# Designing a minibinder against a bacterial ACT domain protein

The target was an ACT domain-containing protein from Fructilactobacillus sanfranciscensis. The site was an exposed strand edge, a neighbouring helix and their loops.

Target sequence: MTIAKKYIVNKELLPTILPKVVKAYKLLDSGKAKSISNAAKQIGISRDVIYKYRGLISDYDDSELSKKVIFSVRINDQYGVMSKILTVISKNDASVITINMTLPIHKEAVINFTIDTHQLRESLHEMLDEINELPEIISVNLISAE

Starting binder, 68 residues: RPTQLARQERAFERVMAEVPEFAELARAAGLRFSPEDRSWSINLGGDRPAQRSFEENMRRVEAVLAAQ

Predicted starting complex, target first:
């Protein structure tokens, strides 16, 4: 007996109905929807679609393979650098969870990013290298990768 | 003579007055200043539309701050 293969794919490769079905399952599992009819109504999809894909699709579970990354960016105290960093992060399909920025000390500031790399287009190192190439960047340090 | 904290507070007030779209986003995303840590933080929660909006408004904020 062969265990059925499963694929992990970027959400953008899926028909838009499939992410909606996953949202409906999450509402049911969390108790925010009390029935399949209620979940279908909240999401705006048919009950038939929810039944059709039951057991066949799910989110990639964060608890099993967390893709949260914390990195630190040391910058010169210049305006305009935060938006440039955010553009690189967005271009690489990373999702920003939190940002923490310290006040400058000796004209240097530190920005700590917590990001979700679940859908990262390229490697984490390539994205961090791209940030480090910005002229305002003194250094980029990976703090934690889970 | 203003402290670094007072200077930060005045800059924040100016941004909130001049970039009202950022003020709305900051309120919704829970932008917080920590005097103990001398830092600003915001939680975008991994929401890509909020991230795009924050990115765009940050350009406006940075322009306001640079115009001093």
């Amino acid at each position: 007996m062969t265990i059925a293969k499963k694929y992990i794919v970027n959400k953008e490769l899926l028909p838009t109905i499939l992410p909606k079905v996953v949202k409906a399952y999450k509402l049911l599992d969390s108790g925010k929807a009390k029935s399949i009819s209620n979940a279908a109504k909240q999401i705006g999809i048919s009950r038939d679609v929810i039944y059709k894909y039951r057991g066949l699709i799910s989110d990639y579970d964060d608890s099993e393979l967390s893709k949260k990354v914390i990195f630190s960016v040391r910058i010169n105290d210049q305006y305009g650098v935060m938006s440039k960093i955010l553009t690189v992060i967005s271009k690489n399909d990373a999702s920003v969870i939190t940002i923490n920025m310290t006040l400058p000390i000796h004209k240097e500031a530190v920005i700590n990013f917590t990001i979700d790399t679940h859908q990262l287009r390229e490697s984490l190192h390539e994205m961090l290298d791209e940030i480090n190439e910005l002229p305002e960047i003194i250094s980029v340090n990976l703090i934690s990768a889970e | 003579r203003p402290t670094q904290l007072a200077r930060q507070e005045r800059a924040f007030e100016r941004v909130m007055a001049e970039v009202p779209e950022f003020a709305e986003l900051a309120r919704a995303a829970g932008l917080r200043f920590s005097p103990e840590d001398r830092s600003w933080s915001i939680n975008l929660g991994g929401d890509r539309p909020a991230q795009r909006s924050f990115e765009e408004n940050m350009r406006r904020v940075e322009a306001v701050l640079a115009a001093q």

The binder paired its second strand with target Ile99 to Leu103, continued along the edge with a loop, and laid helix 3 against the target's helix. All structures were computed, and every effect came from a model's assessment of the interface, with nothing measured. Each mutant was compared with the template, meaning the best design so far.

## The paired strand and helix 3

With Ser39 to Asn and Gly45 to Thr, the predicted interaction suffered. Strand residue Ser39 had hydrogen-bonded to target Asn100 and touched Thr102, whereas Asn only rested against Asn100. Thr45 kept the loop's backbone bond to target Ile97. Either change could have been responsible.

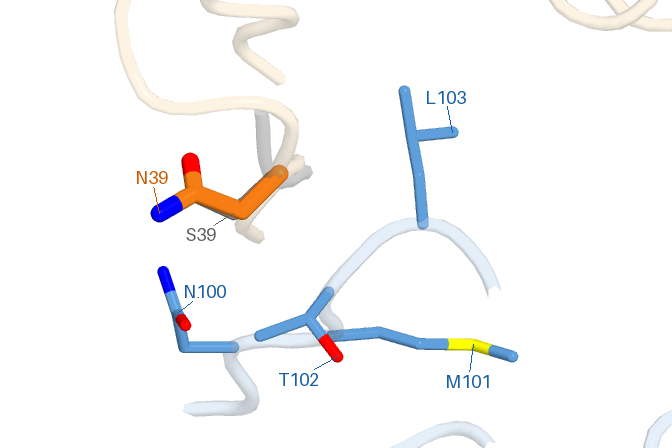
Ser39 to Asn near target Asn100 and Thr102, with the old side chain gray, the new one orange and target residues blue. The close-ups each come from a single predicted structure, whose polar contacts are dashed; the description keeps to bonds found in a majority of the models.

Carrying Arg38 to Ile and Arg59 to Ser, the binder was predicted to bind much like the template. Ile38 kept the strand's backbone bond and packing with target Leu103, suggesting that charge was optional there. In helix 3, Ser59 added hydrogen bonding to target Ser83, without net benefit.

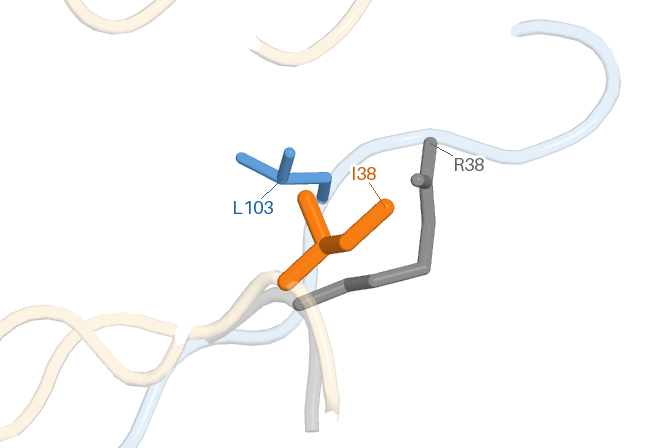
Arg38 to Ile beside target Leu103.

Glu55 to Lys with Ala66 to His made modelled binding about the same. Lys55 gave up hydrogen bonds to target Thr87 and Ser90 but still lay against Leu86 and Thr87, so its hydrocarbon stem may have sufficed. His66 touched target Tyr79, as Ala had.

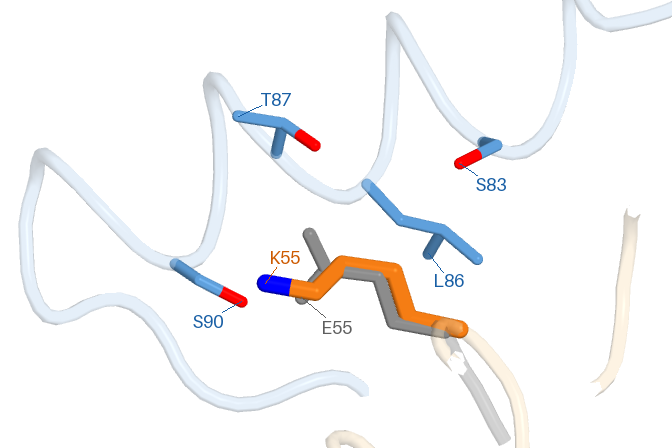
Glu55 to Lys near target Leu86, Thr87 and Ser90.

My read on Met58 to His with Glu62 to Leu was a predicted loss in affinity. Glu62 had hydrogen-bonded to target Ser83 and the backbone at the start of that helix, where exposed amides suit a carboxylate. Leu could not do this and touched target Gln78 instead. His58 kept target Met82 but lost Ser83, so both changes were suspects.

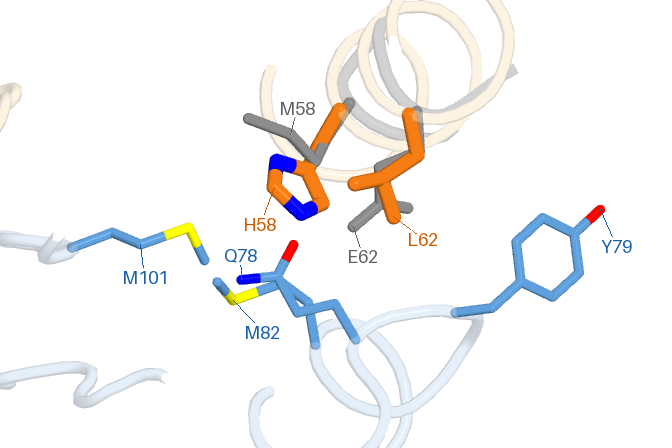
Glu62 to Leu and Met58 to His near target Gln78, Tyr79 and Met82, with the old binder laid onto the new pose.

The computed consequence of Ser39 to Ala was preserved binding. Ala still touched target Thr102 but could not hydrogen-bond to Asn100. That bond therefore looked dispensable, and its loss was a poor explanation for the first mutant.

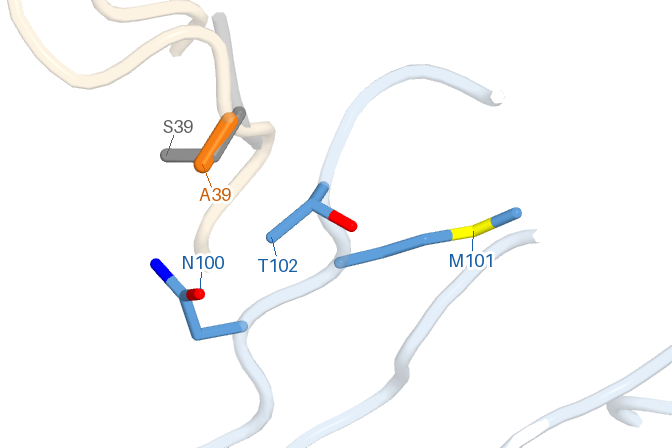
Ser39 to Ala near target Asn100 and Thr102.

In the Arg59 to Lys mutant, predicted binding was about as strong as the template's. Both side chains only grazed target Ser83 and Thr87, fitting a tolerant position on the rim.

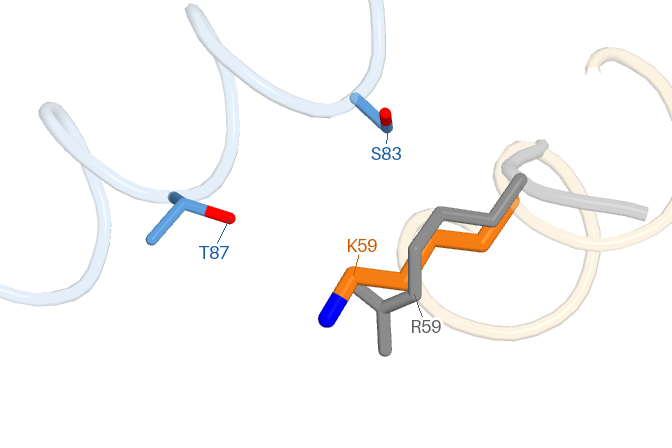
Arg59 to Lys near target Ser83 and Thr87.

## The loop and strand edge

With Gly45 to Trp and Gly46 to Tyr, the modelled interaction suffered. Trp45 retained the backbone bond to target Ile97, but Tyr46 traded its bond to Val96 for packing against Ile97 and Asp116. Glycine permits backbone shapes that other residues resist, which this loop may have needed.

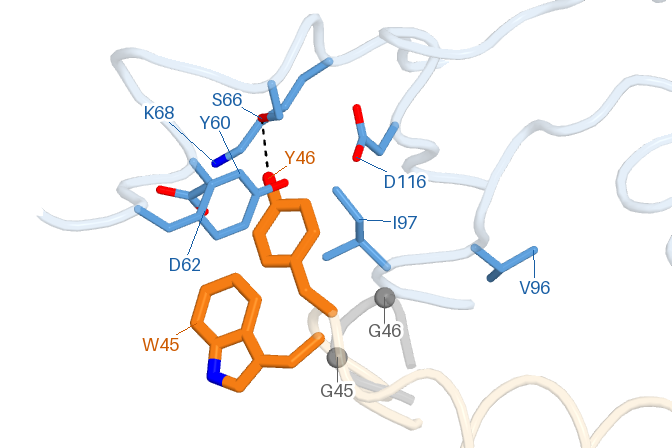
Gly45 to Trp and Gly46 to Tyr near target Val96, Ile97 and Asp116.

Carrying Ile42 to Trp and Glu62 to Leu, the binder was expected to bind far worse than the template. Trp42 kept the strand's contacts with target Ile99 and reached Met101. Leu62 touched target Tyr79 and Gly80 but again lacked Glu's hydrogen bonds. Their loss was a plausible cause, as was crowding by Trp.

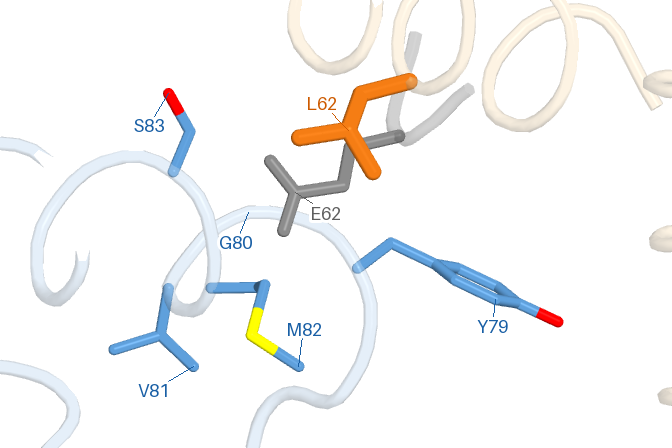
Glu62 to Leu beside target Tyr79 through Ser83.

## Along the strand to target Leu103

Gln4 to Tyr with Asp37 to Met made predicted binding stronger, and this mutant became the template. In helix 1, Gln4 had hydrogen-bonded to the backbone of target Pro104, while Tyr packed against Leu103, a reasonable partner for a ring. Loop position 37 had no consistent contact either way, but neither change was tested alone.

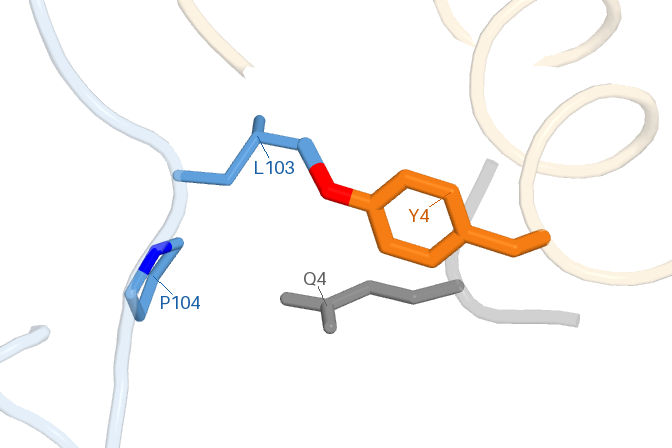
Gln4 to Tyr near target Leu103 and Pro104.

I read Asn43 to Arg as a predicted loss in affinity. Both residues leaned on target Thr98 from the paired strand, so the contacts left the drop unexplained.

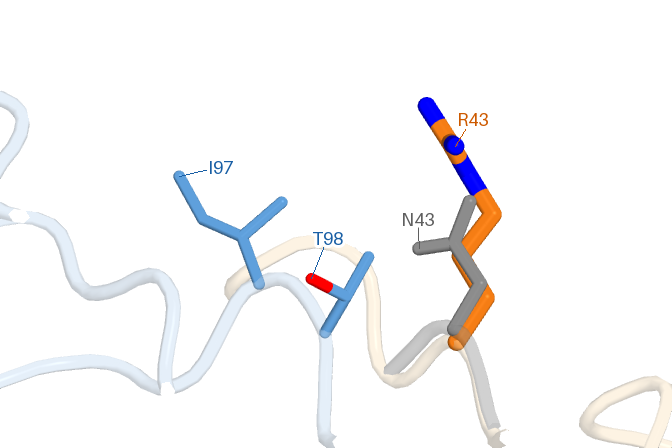
Asn43 to Arg near target Ile97 and Thr98.

The modelled consequence of Phe33 to Ala was weakened binding. The ring had reached from strand 1 to target Leu103, and Ala fell short. Several contacts elsewhere shifted too, so Phe may have braced the binder as well as covering that leucine.

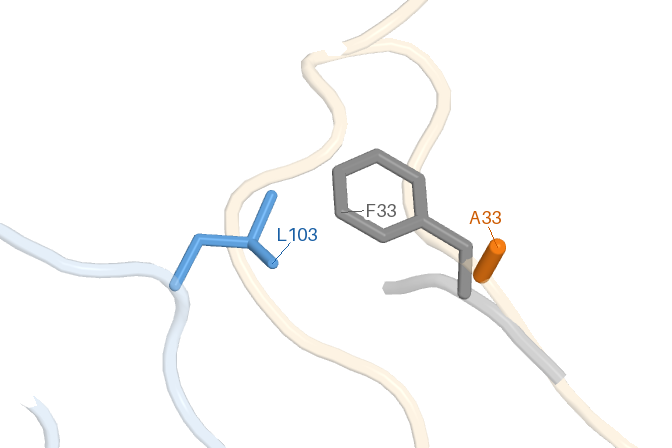
Phe33 to Ala near target Leu103.

## Helix 3 and the adjoining sheet

In the mutant with Arg38 to Lys and Phe54 to His, predicted binding was far weaker than the template's. The model could not place this binder reliably, so its contacts were unknown. Phe54 had sat against target Leu86 and Ile99, a greasy patch ill suited to polar His. Since position 38 had accepted Ile, I suspected His54, though it was never isolated.

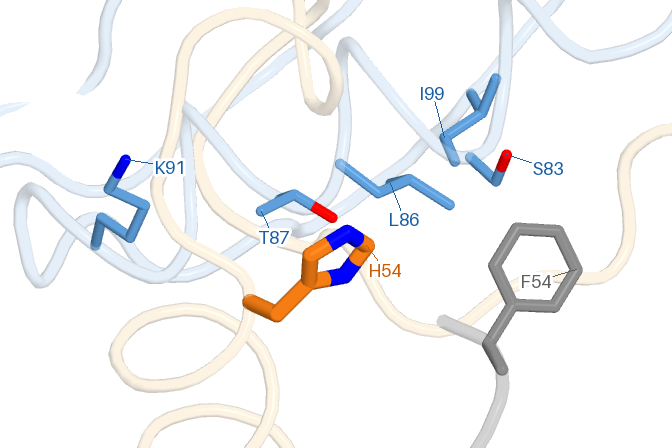
Phe54 to His near target Leu86 and Ile99, with the mutant laid onto the earlier design's pose.

With Arg48 to Met, the computed interaction suffered. Met kept contact with target Ser95 but lost the packing and salt bridge with Asp93. Binder Tyr4 and Met58 also lost packing, so the missing charge was only one possible cause.

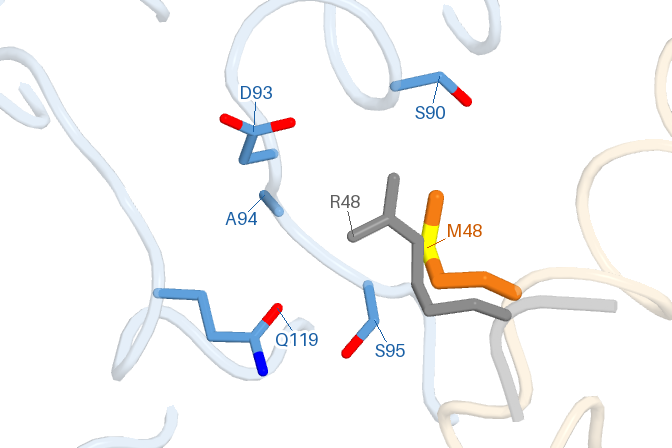
Arg48 to Met near target Asp93 and Ser95.

Carrying Trp40 to Phe and Met58 to Ala, the binder was predicted to bind far worse than the template. Phe40 preserved the strand's backbone bond to target Met101, while Ala58 touched only Ser83, abandoning Met82 and Leu86. Shrinking both side chains may have left the interface underfilled.

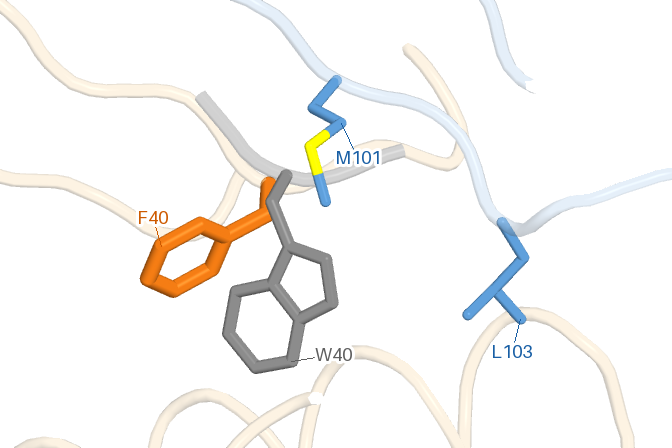
Trp40 to Phe near target Met101 and Leu103.

## Helix 1, helix 3 and the strand

Leu5 to Val made modelled binding much stronger, and this mutant became the template. Neither side chain consistently touched the target. Elsewhere, binder Glu62 gained packing on target Met82, and binder Arg48 lost its salt bridge. These shifts hardly explained the gain, which might have come from how helix 1 settled within the binder.

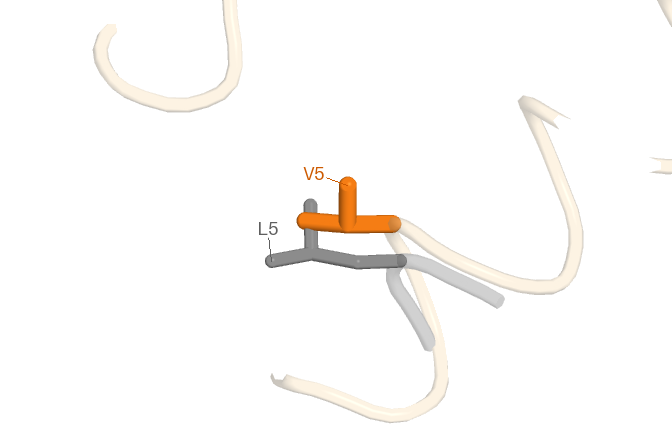
Leu5 to Val, with no target residue close enough to be drawn.

My read on Pro49 to Ala was probably no real difference in predicted affinity. This helix 3 position stayed clear of the target. Binder Arg48 regained its salt bridge to target Asp93 without benefit, further suggesting that the bridge was optional.

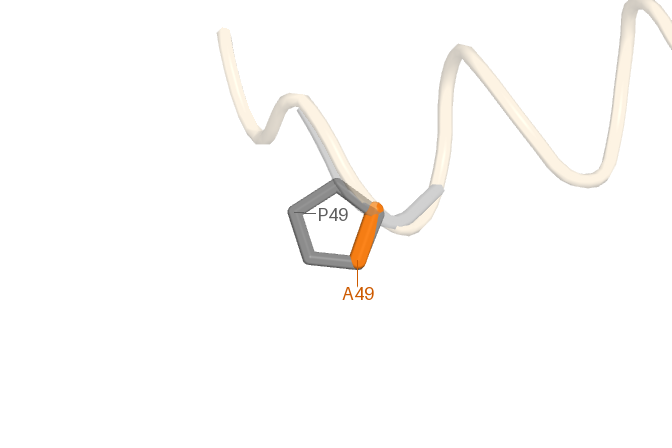
Pro49 to Ala, with no target residue close enough to be drawn.

The computed consequence of Gln8 to Met was greatly weakened binding. Both residues reached from helix 1 to target Leu103, although binder Gln51 lost its hydrogen bond to target Ser90. The contacts did not account for so large a drop.

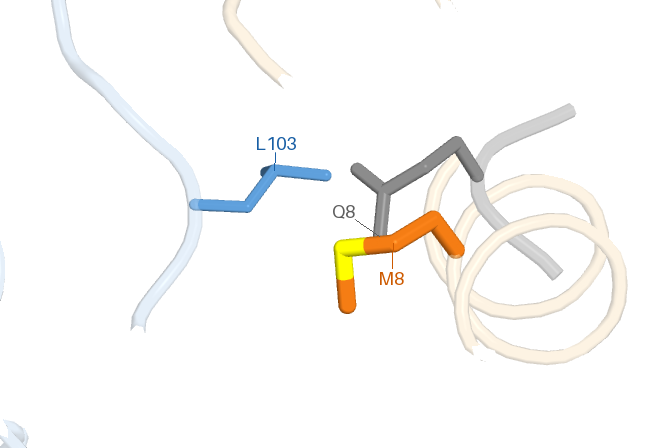
Gln8 to Met beside target Leu103.

In the mutant with Trp40 to Phe and Met58 to Leu, expected binding was far weaker than the template's. Phe40 again kept its backbone bond to target Met101, and Leu58 held Met82 and Ser83 but missed Leu86. Both Phe40 mutants thus lost that helix contact, leaving the two positions' roles entangled.

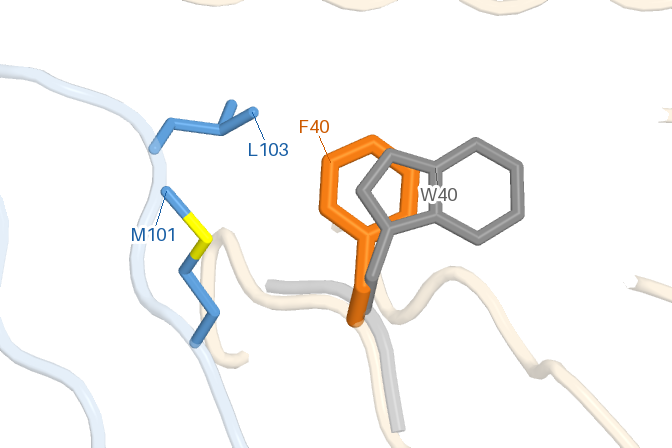
Trp40 to Phe near target Met101 and Leu103.

## The whole interface

The best design carried Gln4 to Tyr, Leu5 to Val and Asp37 to Met. It was predicted to bind far better than the start, with a confidently modelled interface, though Tyr4 was no longer among its contacts.

Final binder: RPTYVARQERAFERVMAEVPEFAELARAAGLRFSPEMRSWSINLGGDRPAQRSFEENMRRVEAVLAAQ

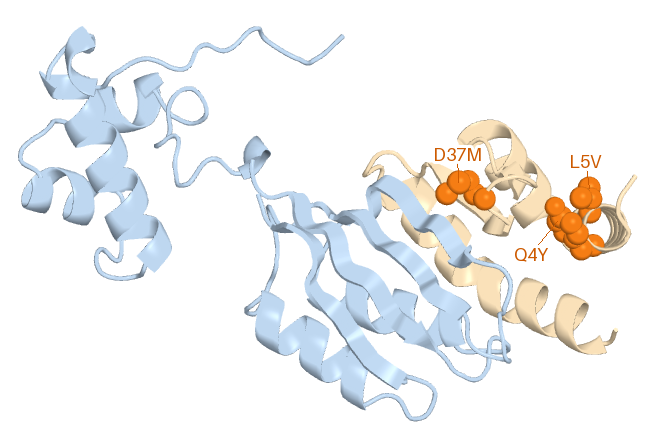
The final complex, with the target pale blue, the binder pale orange and side chains differing from the start as orange spheres.

The predictions favored backbone pairing from binder positions 38, 40, 42 and 44 to 46 along target Val96 to Leu103, with glycines in the loop. They favored hydrophobic cover from Phe33 on target Leu103, Phe54 on Leu86 and Ile99, and Met58 on Met82 and Leu86, alongside Trp40 and Ile42. Glu62 suited the start of the target's helix, and Gln51 hydrogen-bonded near its other end, though it was never varied. Much of this rested on paired changes.

Single changes supported Val5, Gln8, Phe33, Asn43 and Arg48, while positions 39, 49 and 59 accepted modest swaps. The predictions argued against bulky loop residues, a nonpolar side chain at 62, and smaller or more polar residues in the hydrophobic centre.